# Substitutions in a nanobody against an HTH luxR-type domain-containing protein

The target was a bacterial HTH luxR-type domain-containing protein: MKRVSPIKALTNREREILKLIAEGNSNKKVARKLGISVRTVEHHRLSIMRKLGVSNTASLIKYAIKAGFADLT

The starting nanobody, numbered sequentially like the target, was: QVQLVESGGGLVQAGGSLRLSCAASGFTDSIFITWWYRQAPGKEREWVAAIFTDDGETWYADSVKGRFTISRDNAKNTVYLQMNSLKPEDTAVYYCNVIAIDPDDDPYRYWGQGTQVTVSA

Computed backbone of the complex, before any changes:
């Protein structure tokens, strides 16, 4: 069985970052809001993308909406 | 300078229809998705409908499914919200917003000013 919700595999920090990205925040804005470096945001974003099987921001946001993150926006 | 201009709001009796428009201008980045949101007095803002620019796929909140239809006219760079079978509970300020993606793959969100929809009993 391979149908597992990848959103539940994200850490709490990764979910927080995904929400901010899906709300239309750039890496710099996410970093400012969370009080962390842009490099750290980039590392989390790559981890999220790997876990979700997506490769760009458009696909990431579309996944988030389809997976029930529509209320995040 | 980027702009989102909403229109089509107004006063309508319950059971009536309205068509909202959201015209986008001045965008150099790729608009990826357009949303309609609404906010009633004293309530949290909620999303209503979304449309993706790439394939035209649409998504609706449960409260409006079967009554509202979002669509896009690519030639006019305009997104519409057709609202049918309106109820007093649909009374709110309706906002469009877009997410555009720049060449560095960063998202940016832009909001319109909102248009009032009032549905009388």
């Amino acid at each position: 069985m391979k149908r597992v919700s990848p959103i539940k595999a994200l850490t709490n920090r990764e979910r927080e970052i995904l929400k901010l990205i899906a709300e239309g925040n750039s890496n710099k804005k996410v970093a400012r809001k969370l009080g962390i470096s842009v490099r750290t945001v980039e590392h989390h974003r790559l981890s999220i993308m790997r876990k979700l099987g997506v490769s760009n921001t458009a696909s990431l946001i579309k996944y988030a909406i389809k997976a029930g993150f529509a209320d995040l926006t | 300078q980027v702009q989102l201009v909403e229109s089509g709001g107004g006063l309508v009796q319950a059971g009536g229809s309205l068509r909202l428009s959201c015209a986008a201008s001045g965008f150099t980045d790729s608009i990826f998705i357009t949303w309609w949101y609404r906010q009633a007095p004293g309530k949290e803002r909620e999303w209503v409908a979304a449309i993706f620019t790439d394939d035209g796929e649409t998504w609706y909140a449960d409260s409006v499914k079967g009554r509202f239809t979002i669509s896009r006219d690519n030639a006019k760079n305009t997104v519409y919200l057709q609202m049918n079978s309106l109820k007093p509970e649909d009374t709110a300020v309706y906002y469009c917003n877009v997410i555009a993606i720049d060449p560095d793959d960063d998202p940016y969100r832009y909001w319109g000013q909102g248009t009032q929809v009032t549905v009388s009993a």

Every structure and binding outcome here came from prediction, and none was measured.

## Phe32 to Leu, Asp106 to Asn

We began with the binder's Phe32, in CDR1, which lay against target Ala58, Ile61 and Lys62. Its Asp106, in CDR3, touched target Ser26, hydrogen-bonded to the Asn27 backbone and formed a salt bridge with target Arg45.

Predicted binding was improved, and this mutant became the incumbent, our best design so far. Leu32 gave up Lys62 and Asn106 lost the salt bridge, while the binder's Trp35 and Trp47 reached target Phe69. That bridge was evidently dispensable, but we could credit neither substitution alone.

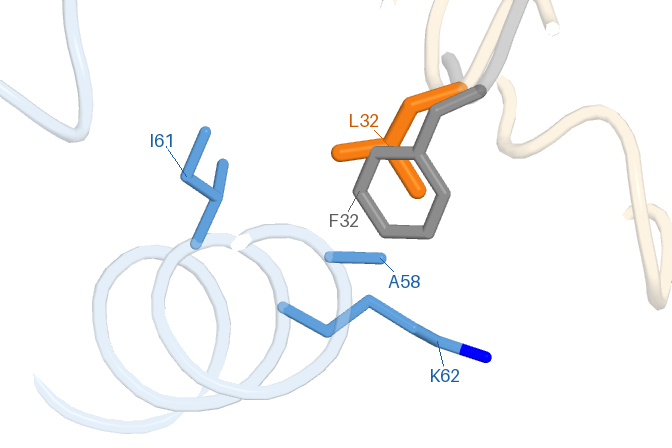
Phe32 to Leu beside target Ala58, Ile61 and Lys62, with the old side chain gray, the new one orange and target residues blue. Only one of the repeated predictions is pictured each time, with dashes for its possible hydrogen bonds; the text goes by what most predictions agree on, which may be fewer bonds.

## Tyr108 to Phe

Tyr108, in CDR3, rested on target Ser26. Without its hydroxyl, predicted binding was essentially unchanged, and we kept the incumbent. Phenylalanine made the same contact, suggesting that the ring sufficed. The contacts with target Phe69 disappeared at no apparent cost.

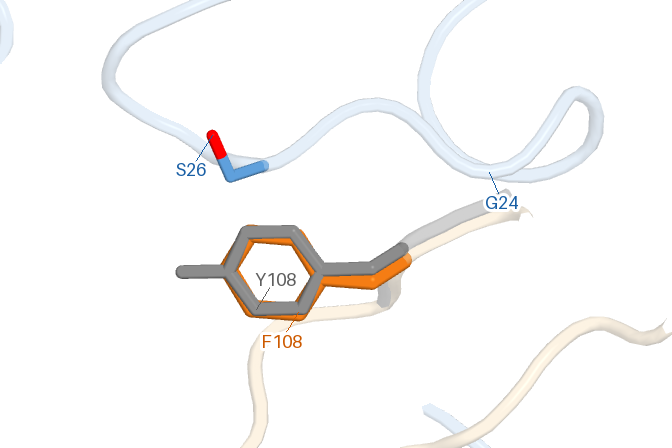
Tyr108 to Phe near target Gly24 and Ser26.

## Ile99 to His, Asp105 to Trp, Asn106 to Thr, Arg109 to His

These substitutions all fell in CDR3. Ile99 and Arg109 met target Glu23 and Gly24, and Asn106 met Ser26 and Asn27. Asp105 paired with target Arg45, touched Asn56 and hydrogen-bonded to Thr57.

Computed binding went down sharply. No reliable pose emerged, so we could not apportion the blame.

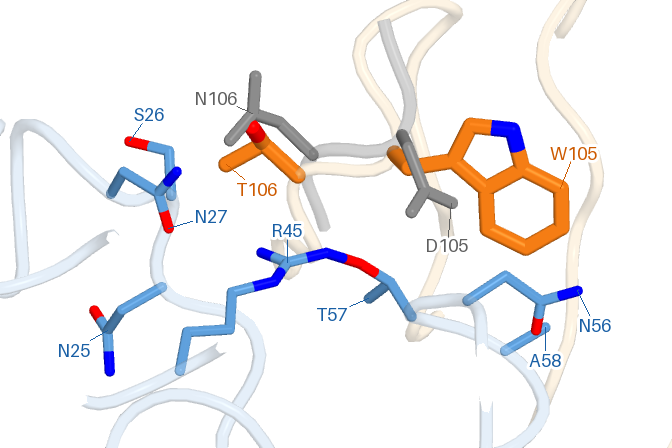
Asp105 to Trp and Asn106 to Thr, laid onto the earlier pose near target Asn27, Arg45 and Thr57.

## Ile101 to Val

Next came Ile101, in CDR3, which leaned on target Thr57. With valine, the modelled interaction got weaker. The Thr57 contact survived, and although the Phe69 contacts vanished, that had been harmless before. The contacts left this result unexplained.

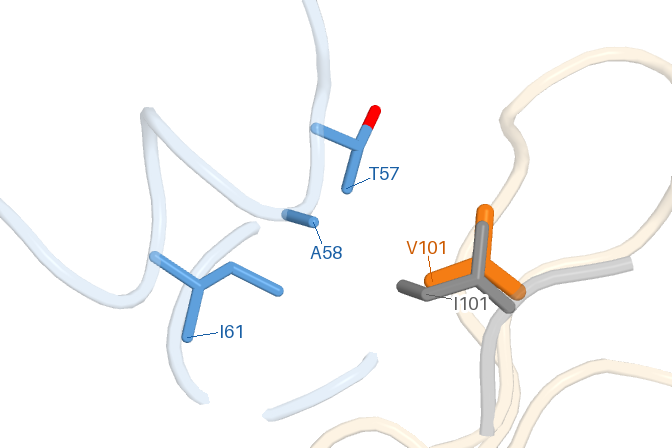
Ile101 to Val beside target Thr57, Ala58 and Ile61.

## Asp54 to Glu, Pro107 to Leu, Tyr108 to Ile, Arg109 to Tyr

Asp54, in CDR2, formed a salt bridge with target Lys62. Pro107 nestled among target Gly24, Asn25, Ser26, Thr57 and Ile61, with Tyr108 on Ser26 and Arg109 at Glu23 and Gly24.

This mutant was far inferior by the score and could not be placed with confidence. Changing consecutive CDR3 residues may have disrupted their fit against the target loop.

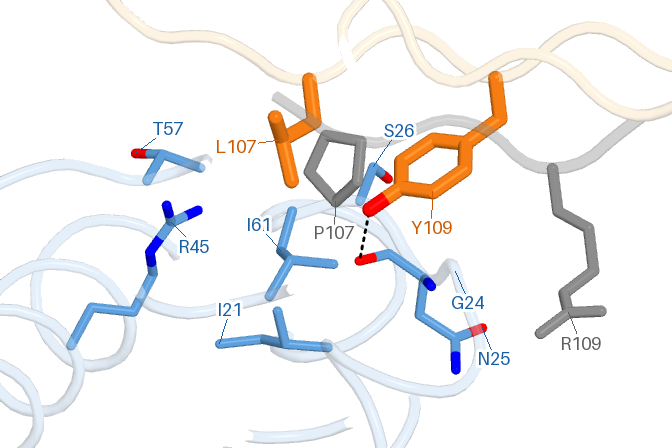
Pro107 to Leu and Arg109 to Tyr near target Gly24, Asn25, Ser26 and Ile61.

## Asp105 to Tyr

Here Asp105 changed alone. It had held target Arg45 through a salt bridge, touched Asn56, and hydrogen-bonded to both the side chain and backbone of Thr57.

Predicted binding was reduced. Tyr105 kept only the hydrogen bonds from its own backbone, and the binder's Pro107 slipped off Thr57. A compact carboxylate probably suited this polar site better than a neutral ring.

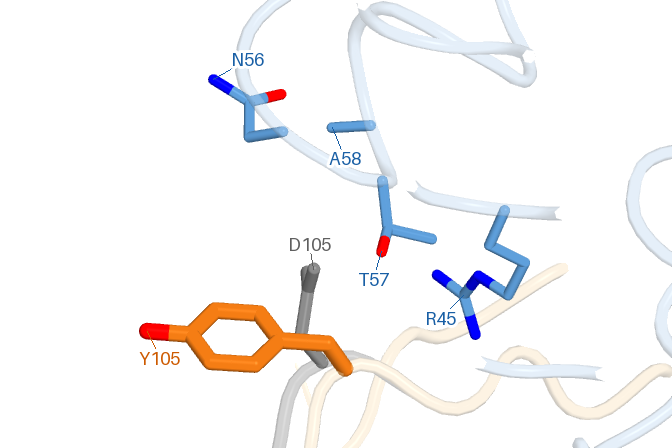
Asp105 to Tyr beside target Arg45, Asn56 and Thr57.

## Leu32 to Gly, Asp105 to Arg

Leu32 covered target Ala58 and Ile61, while Asp105 engaged target Arg45, Asn56 and Thr57.

The modelled interaction got much weaker, and the pose shifted. Gly32 only grazed Ala58, and Arg105 brought a positive charge close to the target's Arg45. Both lost packing and repulsion were plausible causes, and new contacts with target Leu72 did not compensate.

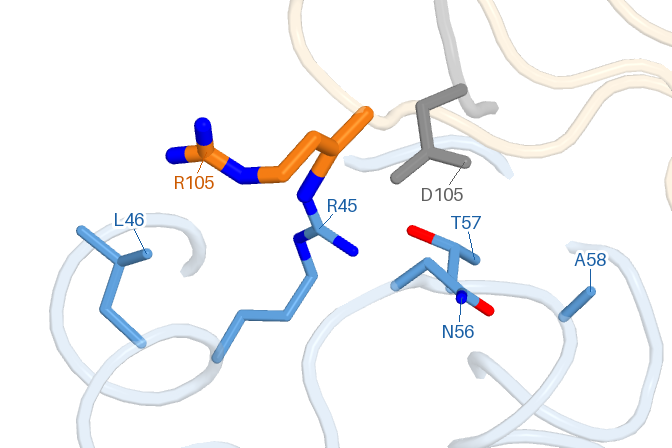
Asp105 to Arg near target Arg45, Asn56 and Thr57.

## Phe52 to His

Over in CDR2, Phe52 lay across Lys62 and Ile65 on a target helix. Computed binding went down with histidine, which retained Lys62 but lost Ile65, although the binder's Trp59 now touched it. The smaller, more polar ring was probably a poorer cover for that hydrophobic side chain.

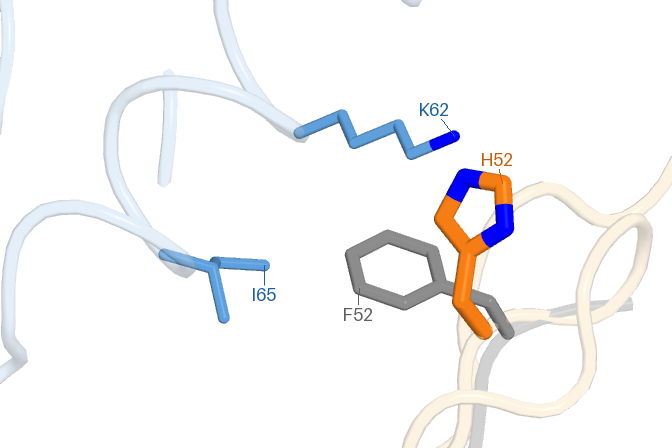
Phe52 to His beside target Lys62 and Ile65.

## Leu32 to Asn, Trp35 to Leu, Phe52 to Ala, Asp55 to Thr

In CDR1, Leu32 touched target Ala58 and Ile61, and Trp35 touched Ile65 and Phe69. In CDR2, Phe52 covered target Lys62 and Ile65, and Asp55 formed a salt bridge with Lys62.

The mutant was inferior by the score. Asn32 lost Ile61, Leu35 scarcely reached Ile65, Ala52 kept only Lys62, and Thr55 had no stable partner. Thinner packing and the missing bridge may both have contributed.

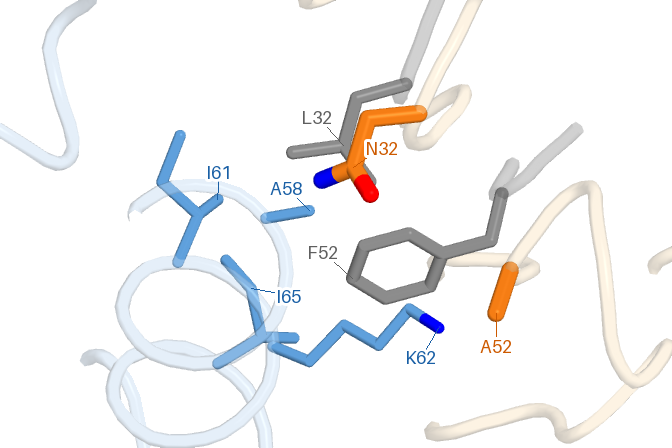
Leu32 to Asn and Phe52 to Ala near target Ala58, Ile61, Lys62 and Ile65.

## Arg109 to Tyr

Arg109 hydrogen-bonded to the backbone of target Glu23, at a helix end, and paired backbone to backbone with Gly24.

Predicted binding was greatly reduced. Tyr109 lay along target Gly24, Asn25 and Ser26 without those bonds, while the binder's Ile99 lost Gly24 and Ile101 lost Thr57. The ring seemed to have unsettled much of CDR3.

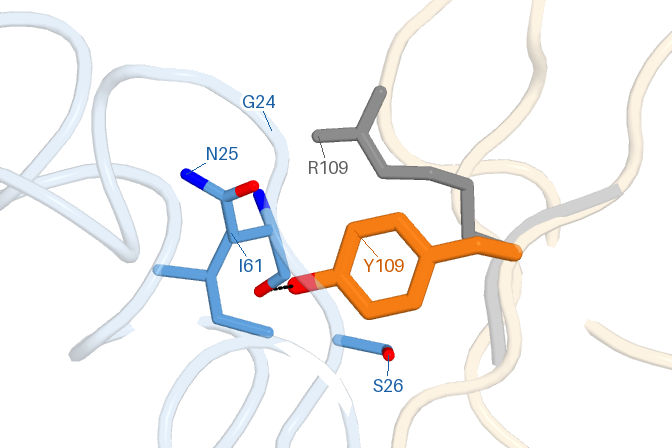
Arg109 to Tyr near target Gly24, Asn25 and Ser26, with the old binder laid onto the new pose.

## Asp105 to Glu, Pro107 to Leu

Asp105 bound target Arg45, Asn56 and Thr57. Pro107 fitted against the target's Gly24 to Ser26 loop, sharing a backbone hydrogen bond with Ser26.

Computed binding fell steeply. Glu105 kept the charge but reached only Thr57. Leu107 touched Thr57 and Ile61 but left the loop, and the binder's Asn106 and Tyr108 lost Ser26. Shape apparently mattered, though we could not separate the substitutions.

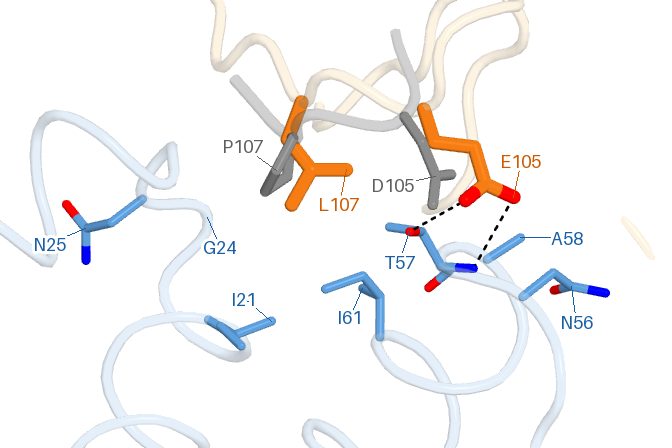
Asp105 to Glu and Pro107 to Leu near target Gly24, Asn25, Thr57 and Ile61.

## Pro107 to Phe

Now Pro107 changed by itself, in its niche between that target loop and Thr57 and Ile61. The modelled interaction became far weaker, with no trustworthy pose. Proline is compact and restrains the backbone, so phenylalanine may have both crowded the site and loosened CDR3.

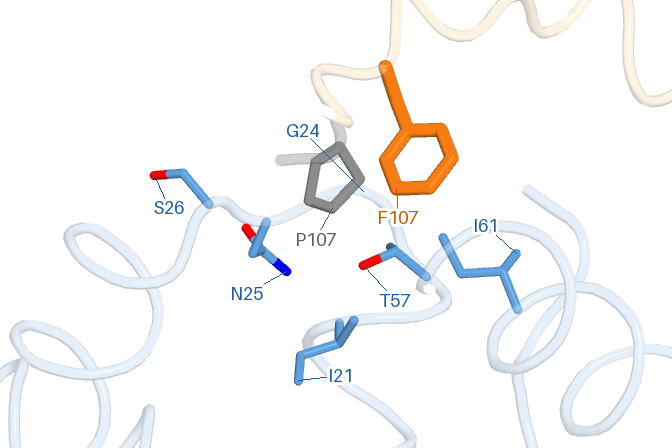
Pro107 to Phe near target Gly24, Ser26, Thr57 and Ile61.

## Asn106 to Gln

Asn106 touched target Ser26 and hydrogen-bonded to the Asn27 backbone. With glutamine, computed binding went up, giving us a new incumbent. Gln106 kept the hydrogen bond and settled against Asn27 instead of Ser26, so its extra methylene may have given the amide a better reach. The gain came despite loss of the contacts with target Phe69.

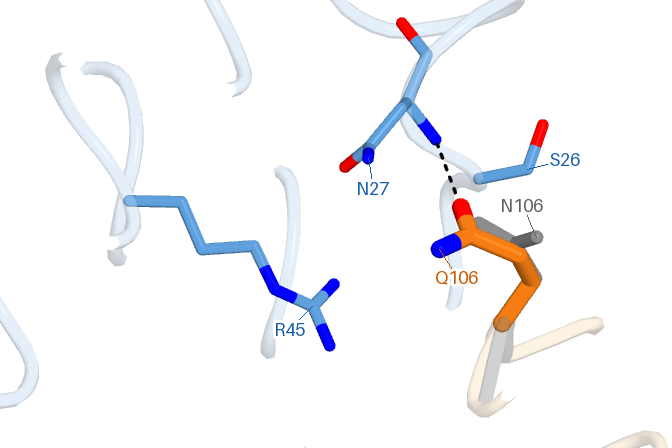
Asn106 to Gln beside target Ser26, Asn27 and Arg45.

## Leu32 to Phe, Ile33 to Leu, Phe52 to Tyr, Arg109 to Lys

Leu32 sat on target Ala58 and Ile61, its neighbor Ile33 brushed Ile65, and Phe52 covered Lys62 and Ile65. Arg109 met target Glu23, Gly24 and Leu72.

This mutant was superior by the score and became the incumbent. Phe32 regained Lys62, Leu33 remained peripheral, Tyr52 kept the same partners, and Lys109 preserved the backbone bond with Gly24. The binder's Trp35 left Ile65 and hydrogen-bonded to the backbone of target Leu72, while framework Trp47 and Arg45 met Leu72 and Thr73, respectively. This hold on the target's tail may have outweighed a lost salt bridge to target Lys66, but no substitution was isolated.

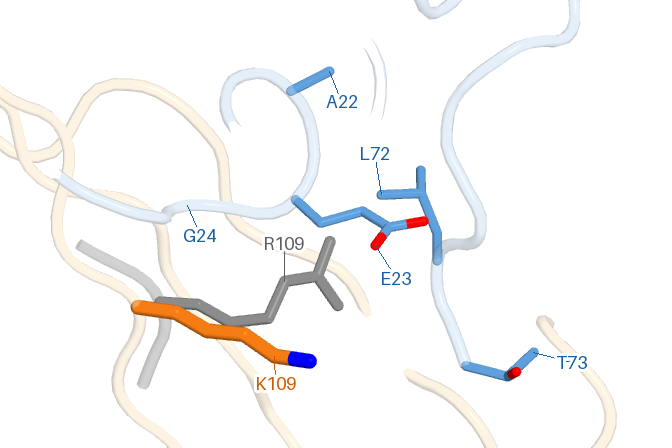
Arg109 to Lys near target Glu23, Gly24 and Leu72.

## Ile99 to Ser

Ile99, in CDR3, pressed against target Glu23 and Gly24. Predicted binding was sharply reduced with serine, which made no lasting contact. The binder also lost its hydrogen bond to target Leu72 and its framework contact with Thr73. Isoleucine's nonpolar bulk probably helped seat the wider interface.

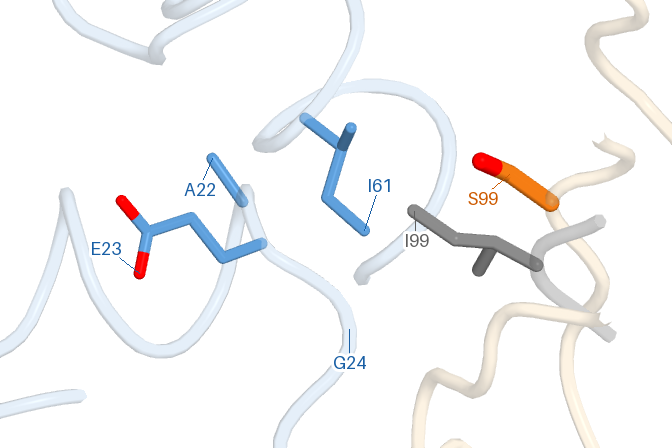
Ile99 to Ser near target Ala22, Glu23 and Gly24.

## Leu33 to Tyr, Asp54 to His

Leu33 only skimmed target Ile65 and Leu72, and Asp54 formed a salt bridge with target Lys62.

The modelled interaction got weaker. Tyr33 made extensive contact with the target helix, including hydrogen bonds to the Ala58 and Lys62 backbones. However, the binder's Phe32 lost Ile61 and Lys62, Trp35 lost its bond to Leu72, and His54 found no steady partner. Either crowding or the missing acid could have been responsible.

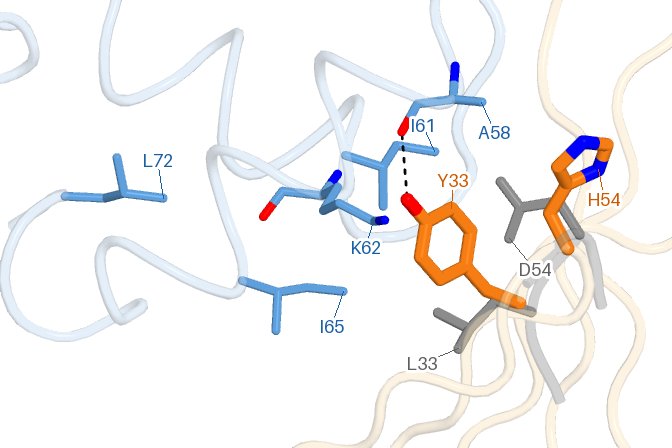
Leu33 to Tyr and Asp54 to His near target Ala58, Ile61, Lys62 and Ile65.

## Tyr52 to Arg, Ile99 to Thr, Asp105 to Lys, Pro107 to Glu

Tyr52 covered target Lys62 and Ile65, and Ile99 met Glu23 and Gly24. Asp105 held target Arg45 and Thr57, while Pro107 fitted the Gly24 to Ser26 loop.

Computed binding dropped heavily, leaving no dependable pose. Positive charges introduced near target Lys62 and Arg45 were suspects, but all these positions had already proved sensitive.

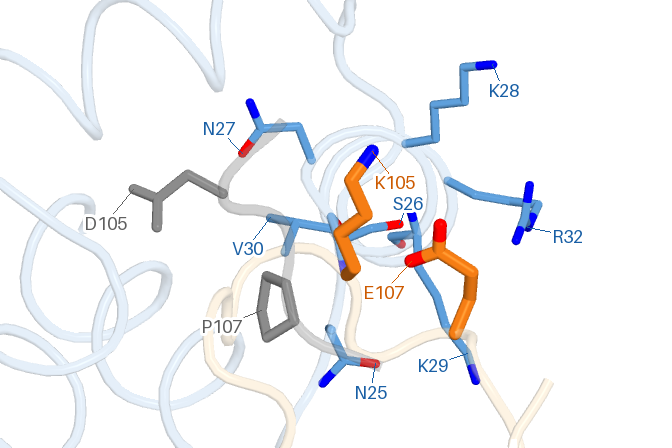
Asp105 to Lys and Pro107 to Glu, laid onto the earlier pose near target Ser26, Asn27 and Lys28.

## Leu33 to Trp, Ile101 to Leu

Leu33 lay at the edge of target Ile65 and Leu72, and Ile101 rested on Thr57 and Ala58.

The mutant was far inferior by the score. Leu101 kept its partners, while Trp33 spread over target Ile61, Lys62 and Ile65. Again the binder's Phe32 lost Ile61 and Lys62, and Trp35 lost its bond to Leu72. A large ring at 33 seemed to compete with its neighbors, though Leu101 may also have contributed.

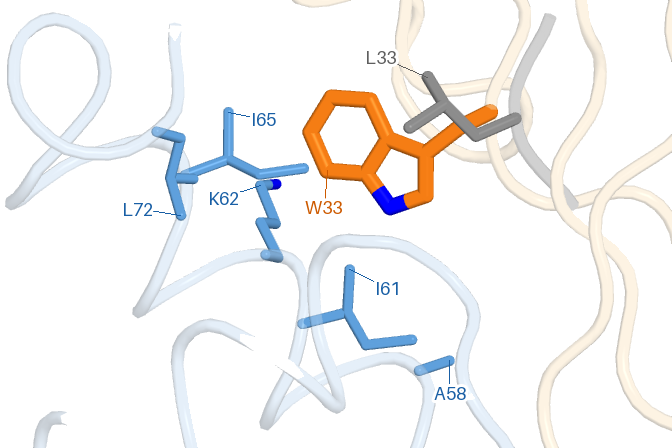
Leu33 to Trp beside target Ile61, Lys62 and Ile65.

## The design and its target

The best design carried Ile33 to Leu, Phe52 to Tyr, Asp106 to Gln and Arg109 to Lys, with Phe32 restored. It had a confidently modelled interface and was far superior to the start by the score.

Its sequence was: QVQLVESGGGLVQAGGSLRLSCAASGFTDSIFLTWWYRQAPGKEREWVAAIYTDDGETWYADSVKGRFTISRDNAKNTVYLQMNSLKPEDTAVYYCNVIAIDPDDQPYKYWGQGTQVTVSA

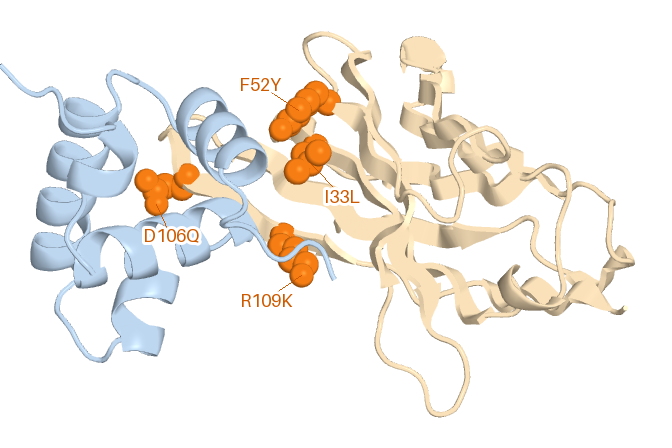
The whole final complex, with the target pale blue, the binder pale orange and side chains that differ from the start as orange spheres.

So what did this target want? In CDR3, the predictions favored aspartate at 105 for target Arg45 and Thr57, proline at 107 for the Gly24 to Ser26 loop, and isoleucine at 99 and 101. They preferred glutamine at 106, against target Asn27, and accepted lysine or arginine at 109, beside Gly24.

On the target helix from Ala58 to Ile65, they favored phenylalanine or leucine at binder position 32 and phenylalanine or tyrosine at 52. The acids at 54 and 55 paired with target Lys62, though neither was tested alone. The binder's Trp35 and framework held the target's tail at Leu72 and Thr73.

The predictions argued against aromatic rings at 105, 107 and 109, a small polar residue at 99 and, less certainly, bulk at 33 or positive charge facing target Arg45. Added contacts did not ensure better predicted binding when established ones were lost.